# Side-chain replacements in a minibinder designed against an Amnibacterium VapC toxin

The target is a VapC family toxin from a type II toxin-antitoxin system of Amnibacterium.

Target sequence: MTRYGIDALVAVRLAEAGRGAPDGDQLVAPAAMRSDALRILYDEVRTGRREERDALELLRTIAGTPMRVLGDKVSLRTAWRIAADLGLDDPVPATYLAVTRLQADALVALEPGLLRLAEGVVPLAPASALLPQS

Starting sequence of the 94-residue minibinder: MVEFYKELNGKRYEVEVNYQVDEDVREALKADDREAALSAISYTIIDDEDELVAVALWDSDTGEWELRFPKLSEEDILEVTEPAYQAFRAAVLA

Computed backbone of the complex, before any changes:
């Protein structure tokens, strides 16, 4: 069993593929992942890169993807400490690192900024762990 | 999320049960299949000063608990979490 923290881009890619975690593995995400996925898909529609009906269907699929979503006081306090230690202006990326540290084995992320922040903070796994032939 | 409180050695602990909801979890709870249900939850344990005591994660491949950041012995952590399973089951099945 492997538990994967995921970012919003990975959640979108899993929804596009009609997939969840591999059998016997689990997904973990902060509450902010759903808001971040909304922003990604909204921007794609607004800039003409995606049809609106498709974006709304993907949001529904993400909401139905089995995962443990964390927004409890421990995860928020852990994110605060990580953000402060890294000197971040925006603490929200630290919520992904916090839930990974607390309840996952590795982070799978596609957002380059988050990948840079994760170095030395949490273990990383490649996108192929969740998205083979991506 | 379900919260449960337990006293151990004169100190009170809060056990938060985090879980994903799906039909497989409900079926496992109805059947009292603990291993299947435990794989779908985690425990976050907090002391009466609001400090993290442990996170407990069930590994269904090994049949063992993974304990993170423990501030108590494994035995004490499991004693604090043992009643949380029945409270969680009752809350979900209600």
């Amino acid at each position: 069993m492997t538990r994967y923290g995921i970012d919003a881009l990975v959640a979108v890619r899993l929804a596009e593929a009609g997939r969840g975690a591999p059998d016997g593995d689990q997904l973990v995400a902060p509450a902010a992942m759903r808001s971040d996925a909304l922003r990604i898909l909204y921007d794609e529609v607004r800039t003409g890169r995606r049809e609106e009906r498709d974006a709304l269907e993907l949001l529904r699929t993400i909401a139905g993807t089995p995962m443990r979503v964390l927004g409890d006081k421990v995860s928020l306090r852990t994110a605060w400490r990580i953000a402060a230690d890294l000197g971040l202006d925006d603490p929200v990326p630290a919520t992904y690192l916090a839930v990974t540290r607390l309840q996952a084995d590795a982070l799978v992320a596609l957002e380059p900024g988050l990948l840079r922040l994760a170095e030395g903070v949490v273990p990383l796994a490649p996108a192929s762990a969740l998205l083979p032939q991506s | 999320m379900v919260e449960f409180y337990k006293e151990l050695n004169g100190k009170r602990y809060e056990v938060e049960v985090n879980y994903q909801v799906d039909e497989d979890v409900r079926e496992a709870l109805k059947a009292d299949d603990r291993e299947a249900a435990l794989s779908a939850i985690s425990y976050t344990i907090i002391d009466d000063e609001d400090e993290l005591v442990a996170v407990a994660l069930w590994d269904s491949d090994t049949g063992e608990w993974e304990l993170r950041f423990p501030k108590l012995s494994e035995e004490d952590i499991l004693e604090v979490t043992e009643p949380a399973y029945q409270a969680f089951r009752a809350a979900v099945l209600a």

The site on the target spans helical residues K73, V74, R77 and T100 to Q103, strand residues R3, Q26 and R68 to L70, and loop residues M1, P66, M67, D72, A104 and D105. The binder faces it mainly with β-strands and loops.

Each round makes replacements in the parent sequence, meaning the best design so far, and is compared with it. All structures and binding effects are computed, and only experiments could confirm them.

## Round 1: E16L

E16L is predicted to be beneficial. In the binder's second strand, E16 lies close to target D72, which shares its negative charge. Leucine packs against D72 instead, so the gain probably reflects relief of repulsion together with a new nonpolar contact. The variant becomes the parent sequence.

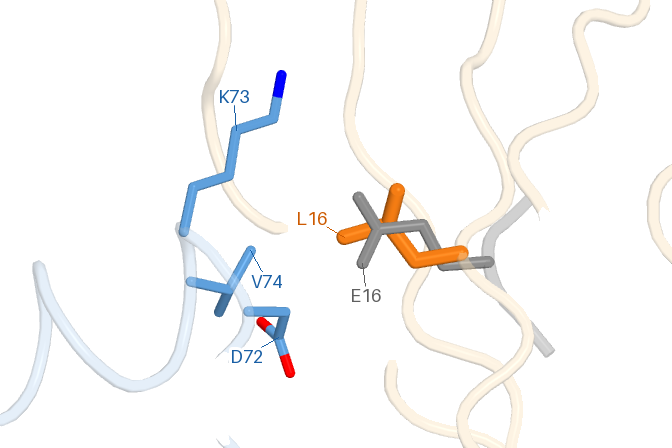
E16L near target D72, K73 and V74, with the old side chain in gray, the new one in orange and target residues in blue. Here and below, any dashes link polar atoms that lie close in one sampled model; some don't hold up in repeat predictions, and the text doesn't count them.

## Round 2: L16H

With L16H, predicted affinity falls. Histidine only grazes target D72 and K73, whereas leucine rests against D72. The flat, more polar ring appears to fit this surface less well, and L16 stays.

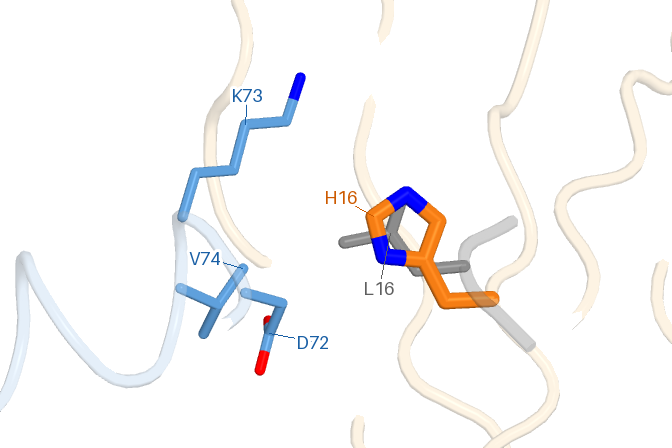
L16H beside target D72, K73 and V74.

## Round 3: W58D

W58D is predicted to be neutral. This fourth-strand position hydrogen-bonds to target R3 through its backbone, and aspartate preserves the bond. That may explain why so different a side chain is tolerated. The parent sequence is unchanged.

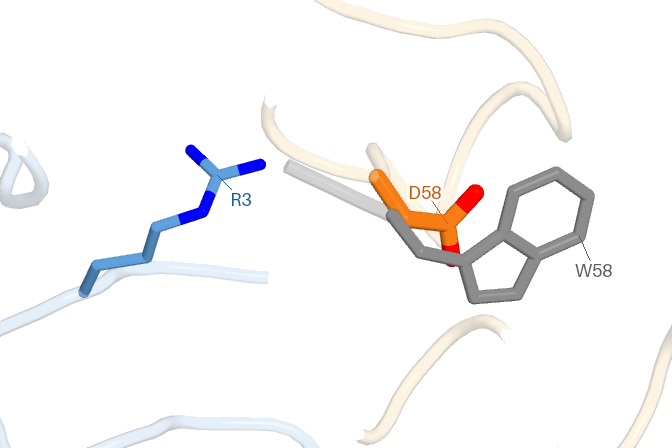
W58D with target R3.

## Round 4: R68Q

R68Q scores far below the parent sequence. Binder R68, in the fifth strand, forms a salt bridge with target D105, hydrogen-bonds to the backbone of A104 and packs against Q103 and A104, although it also lies near the positive R3. Glutamine, shorter and uncharged, merely brushes target L102. Arginine's reach and charge both seem to matter, and it is retained.

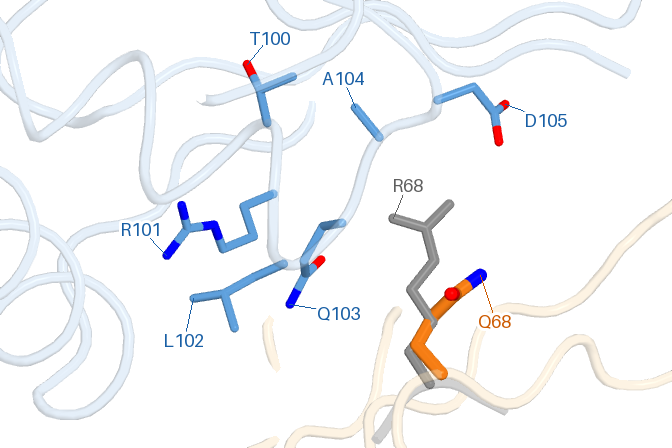
Binder replacement R68Q alongside target T100 to D105.

## Round 5: F69R

F69R is predicted to bind worse. Binder F69, a loop residue, packs against target R101 and L102. Arginine still touches R101 but places a like charge beside it and gives up L102. Either effect could contribute, and the replacement is dropped.

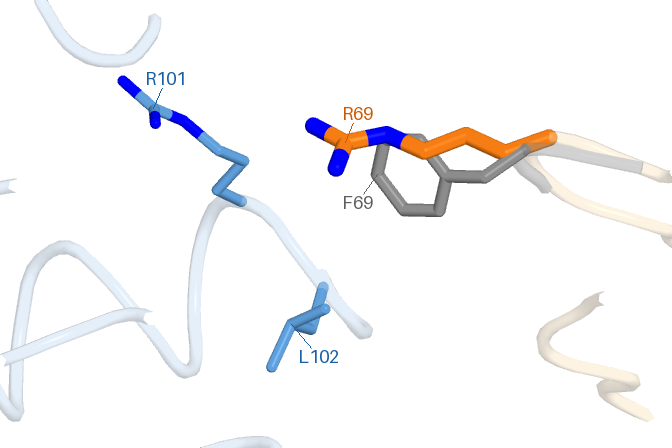
F69R next to target R101 and L102.

## Round 6: E14D

Predicted affinity holds about level with E14D. Binder E14, in the second strand, forms a salt bridge with target K73, whereas the shorter aspartate makes no lasting contact. The bridge thus appears to add little, as is common for solvent-exposed ion pairs. The parent sequence keeps E14.

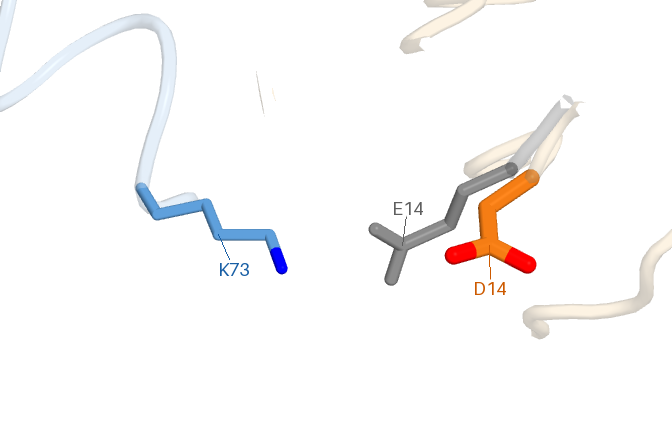
E14D with target K73.

## Round 7: D50N/R68Y

D50N/R68Y is predicted to be strongly deleterious. The complex can no longer be modelled with confidence, so the new contacts are unknown. In the parent sequence, binder loop residue D50 forms salt bridges with target K73 and R77, while binder R68 pairs with target D105. Both charges are removed. Round 4 suggests that losing the arginine could suffice, but the effect of D50N cannot be separated. Neither replacement is kept.

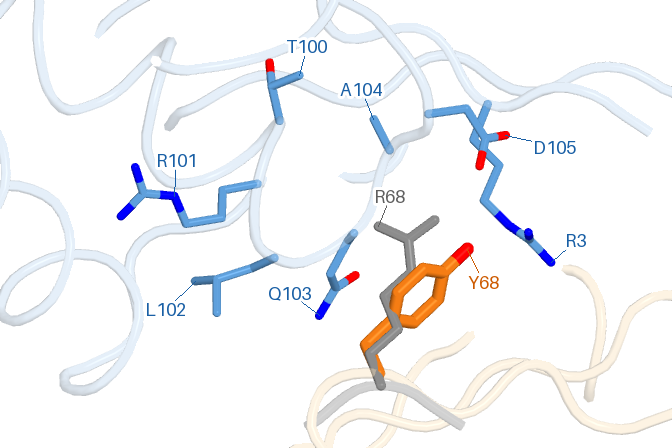
R68Y near target R3 and T100 to D105, with the variant superposed on the earlier design's pose.

## Round 8: E14R/F69I

Predicted affinity falls sharply with E14R/F69I. Arginine at binder position 14 turns the salt bridge with target K73 into an encounter of like charges. Isoleucine at 69 hardly reaches target L102, where phenylalanine packs against both it and R101. Binder S42, I46 and V55 also lose packing contacts. Either replacement could be responsible, and both are discarded.

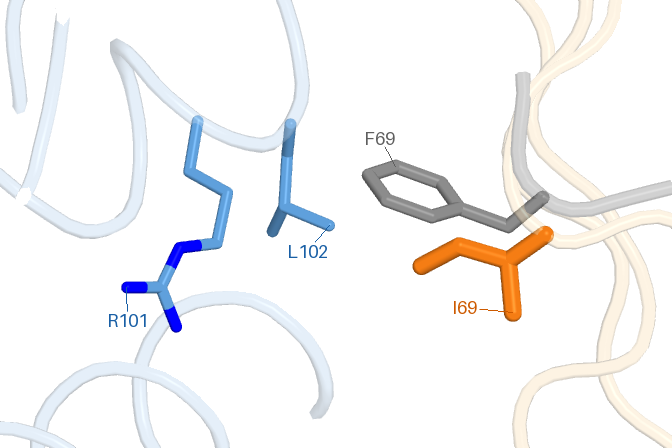
F69I beside target R101 and L102.

## Round 9: D22N/I46L

D22N/I46L scores above the parent sequence. Binder loop residue D22 has no stable partner, but asparagine settles against target P66. In the third strand, I46 touches target V74, and leucine, which branches farther from the backbone, packs against both V74 and K73. Binder L52 also gains contact with V74. Closer packing at either end of the site may account for the gain, and the pair is carried forward.

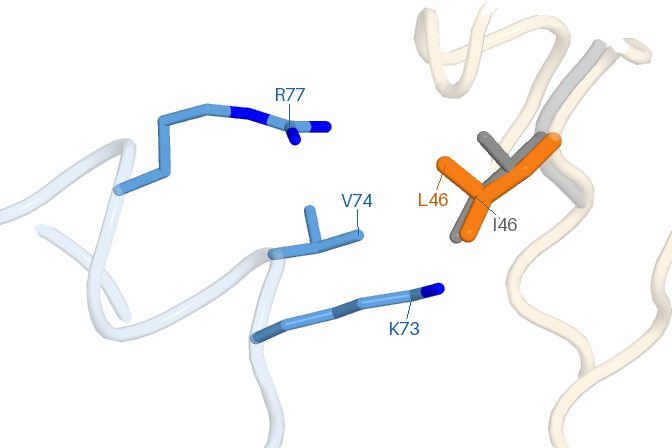
I46L with target K73, V74 and R77.

## Round 10: L57F

L57F is predicted to be harmful. Both side chains pack against target R3 and Q103 from the fourth strand. With phenylalanine, binder V55 loses contact with Q103, and the binder's hydrogen bonds around target R68 rearrange. The larger ring may displace its neighbours, although the contacts do not establish this. L57 stays.

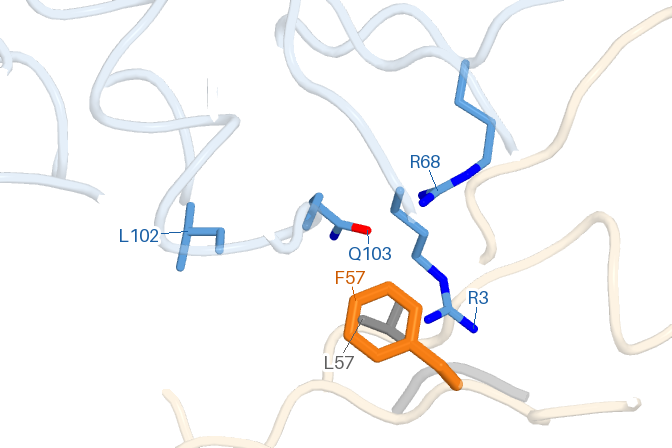
L57F among target R3, R68, L102 and Q103.

## Round 11: L16A

The L16A variant is predicted to bind worse. Alanine is too short to maintain leucine's contact with target D72. Together with rounds 1 and 2, this suggests that leucine contributes through its own packing, beyond simply lacking a negative charge. It remains in the parent sequence.

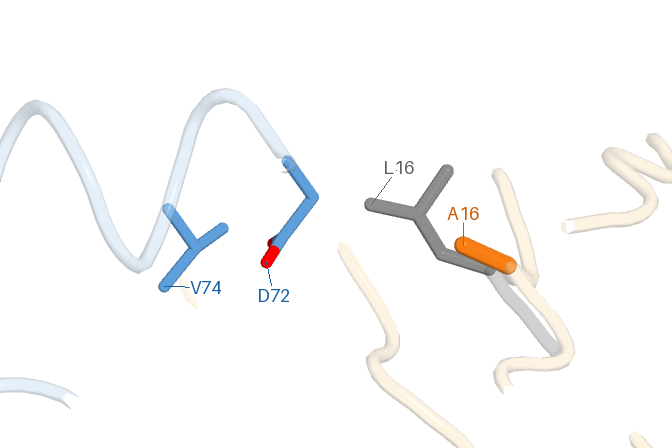
L16A near target D72 and V74.

## Round 12: T44W

T44W scores far below the parent sequence. Binder T44, in the third strand, rests against target V74. Tryptophan additionally reaches L70, D72 and L102 and hydrogen-bonds to Q103. However, binder L16 loses target D72, N18 loses L70, and I41 loses its backbone hydrogen bond to target R68. The bulky indole probably wedges into an already fitted region, gaining contacts at its neighbours' expense. Threonine is retained.

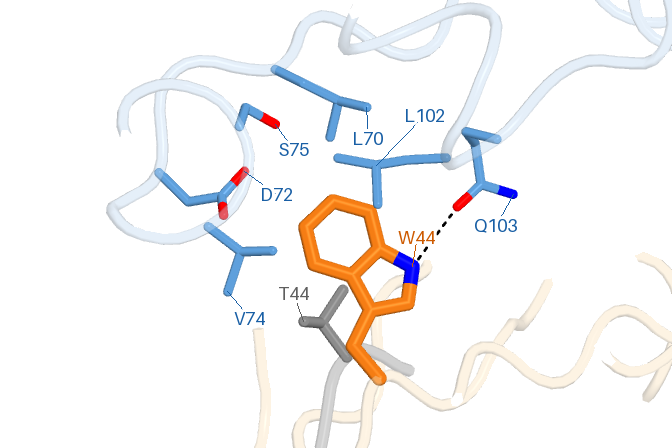
T44W surrounded by target L70, D72, V74, S75, L102 and Q103.

## Round 13: Q20E/L57A

Q20E/L57A is predicted to be very harmful. Binder loop residue Q20 packs against target M67 and R68, whereas glutamate forms a salt bridge with target R34. Alanine at 57 gives up leucine's packing on target R3 and Q103, only skimming R3 and R68. Binder N18, L46 and L52 also lose contacts, suggesting a shifted pose. The two effects cannot be separated, and neither replacement is adopted.

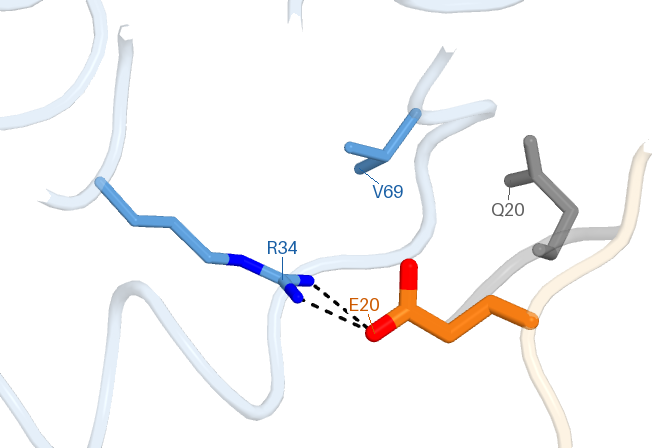
Q20E with target R34 and V69, the old binder superposed on the new pose.

## Round 14: N22S/R68L

With N22S/R68L, predicted affinity drops steeply. No reliable pose emerges for this variant. In the parent sequence, binder N22 rests on target P66, and binder R68 bonds to D105 and the backbone of target R101 and A104. Leucine can supply neither charge nor side-chain hydrogen bonds, so its harm would agree with rounds 4 and 7, though N22S may contribute. The parent sequence stands.

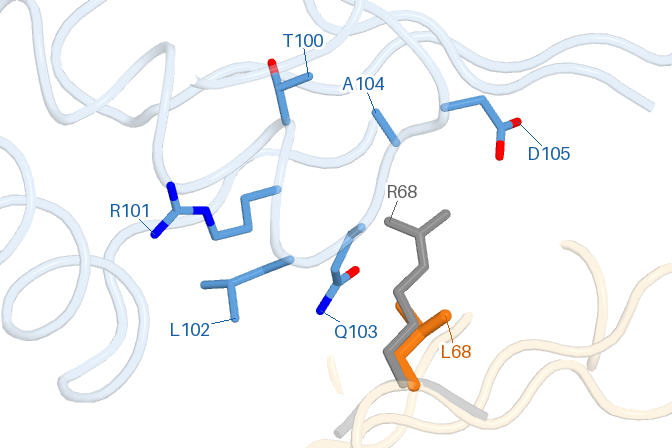
R68L near target T100 to D105, with the variant superposed on the earlier design's pose.

## Round 15: Q20Y

Q20Y is predicted to be helpful. Glutamine packs against target M67 and R68, while tyrosine lies against P66 and M67, whose nonpolar surfaces plausibly suit an aromatic ring. Nearby, binder N18 gains a hydrogen bond to the backbone of target V69, and S42 gains one to target R68, which loses its bond to the binder's I41 backbone. Y20 enters the parent sequence.

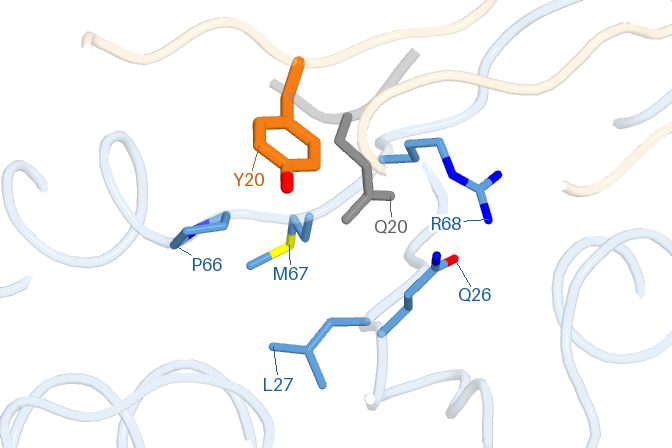
Q20Y beside target Q26, L27, P66, M67 and R68.

## Round 16: D61A/E66A

D61A/E66A is predicted to be harmless. Binder loop residue D61 touches target M1 and hydrogen-bonds to its backbone, and alanine does neither. In the fifth strand, E66A removes a salt bridge with target R3 but also an unfavorable approach to D105. These effects may offset each other, or the contacts may simply be weak. The pair is not carried forward.

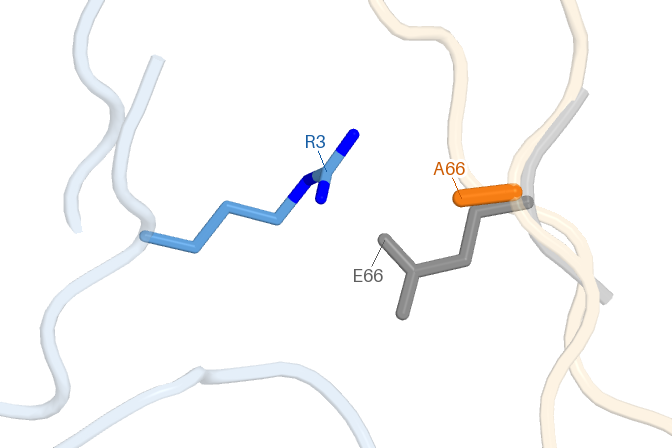
E66A with target R3.

## Round 17: F69Y

F69Y scores about level with the parent sequence. Tyrosine keeps the packing against target L102 and exchanges packing on R101 for a hydrogen bond to its backbone. Given the results with arginine and, less directly, isoleucine, an aromatic ring seems to be the useful feature. F69 stays.

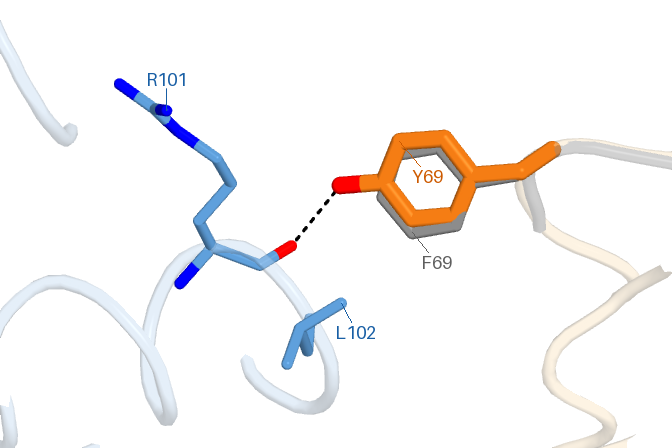
F69Y next to target R101 and L102.

## Round 18: R12E/V55I

Predicted affinity rises with R12E/V55I. Binder position 12, in the second strand, has no persistent target contact with either side chain. In the fourth strand, V55 packs against target Q103, and isoleucine's extra carbon extends the contact to L102. That packing is the more visible explanation, but a longer-range effect of the charge reversal cannot be excluded. Both replacements are kept.

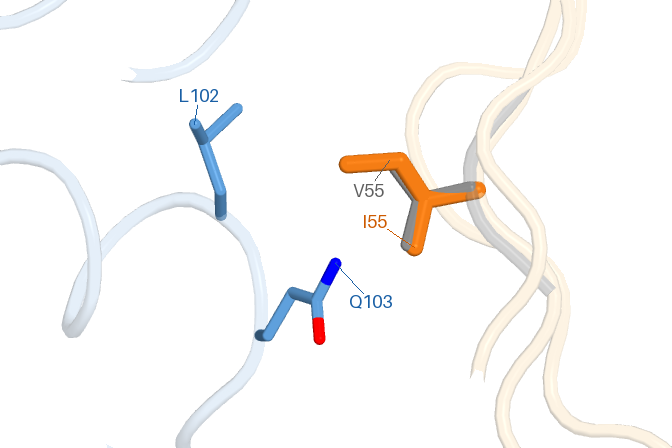
V55I against target L102 and Q103.

## Final design and preferences of the target

The best design is the round 18 variant, R12E/E16L/Q20Y/D22N/I46L/V55I relative to the start. It is predicted to bind far better than the starting sequence, and its interface is modelled with confidence.

Final sequence: MVEFYKELNGKEYEVLVNYYVNEDVREALKADDREAALSAISYTILDDEDELVAIALWDSDTGEWELRFPKLSEEDILEVTEPAYQAFRAAVLA

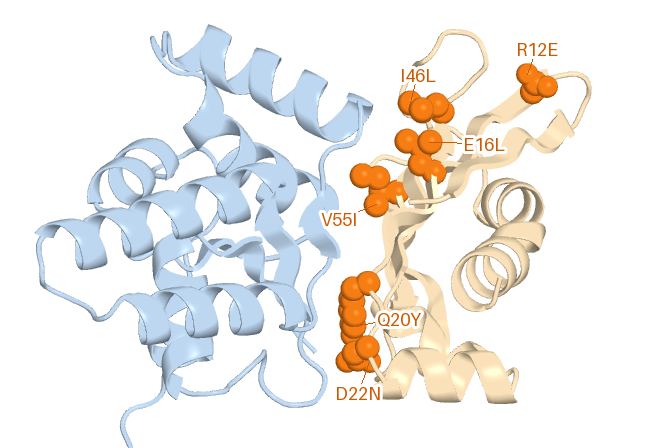
The final complex, with the target in pale blue, the binder in pale orange and side chains that differ from the start as orange spheres.

The predictions favor arginine at binder position 68, reaching target D105 and the neighbouring backbone. Every variant lacking it fares far worse, although only R68Q tests this alone. Beside it, they favor an aromatic residue at 69 against target L102.

Elsewhere, they favor well-fitted packing: leucine at binder position 16 against target D72, tyrosine at 20 against P66 and M67, and leucine at 57 against R3 and Q103. Leucine at 46, against target K73 and V74, and isoleucine at 55, against L102 and Q103, belong to beneficial pairs but are not tested singly. Binder D50 bridges target K73 and R77, with its individual value unresolved. The side chains at 58, 61 and 66 and the salt bridge from 14 appear less important.

The predictions disfavor glutamate, histidine or alanine at 16, a positive charge facing target R101, and large rings at 44 or 57, where added bulk seems to cost neighbouring residues their contacts.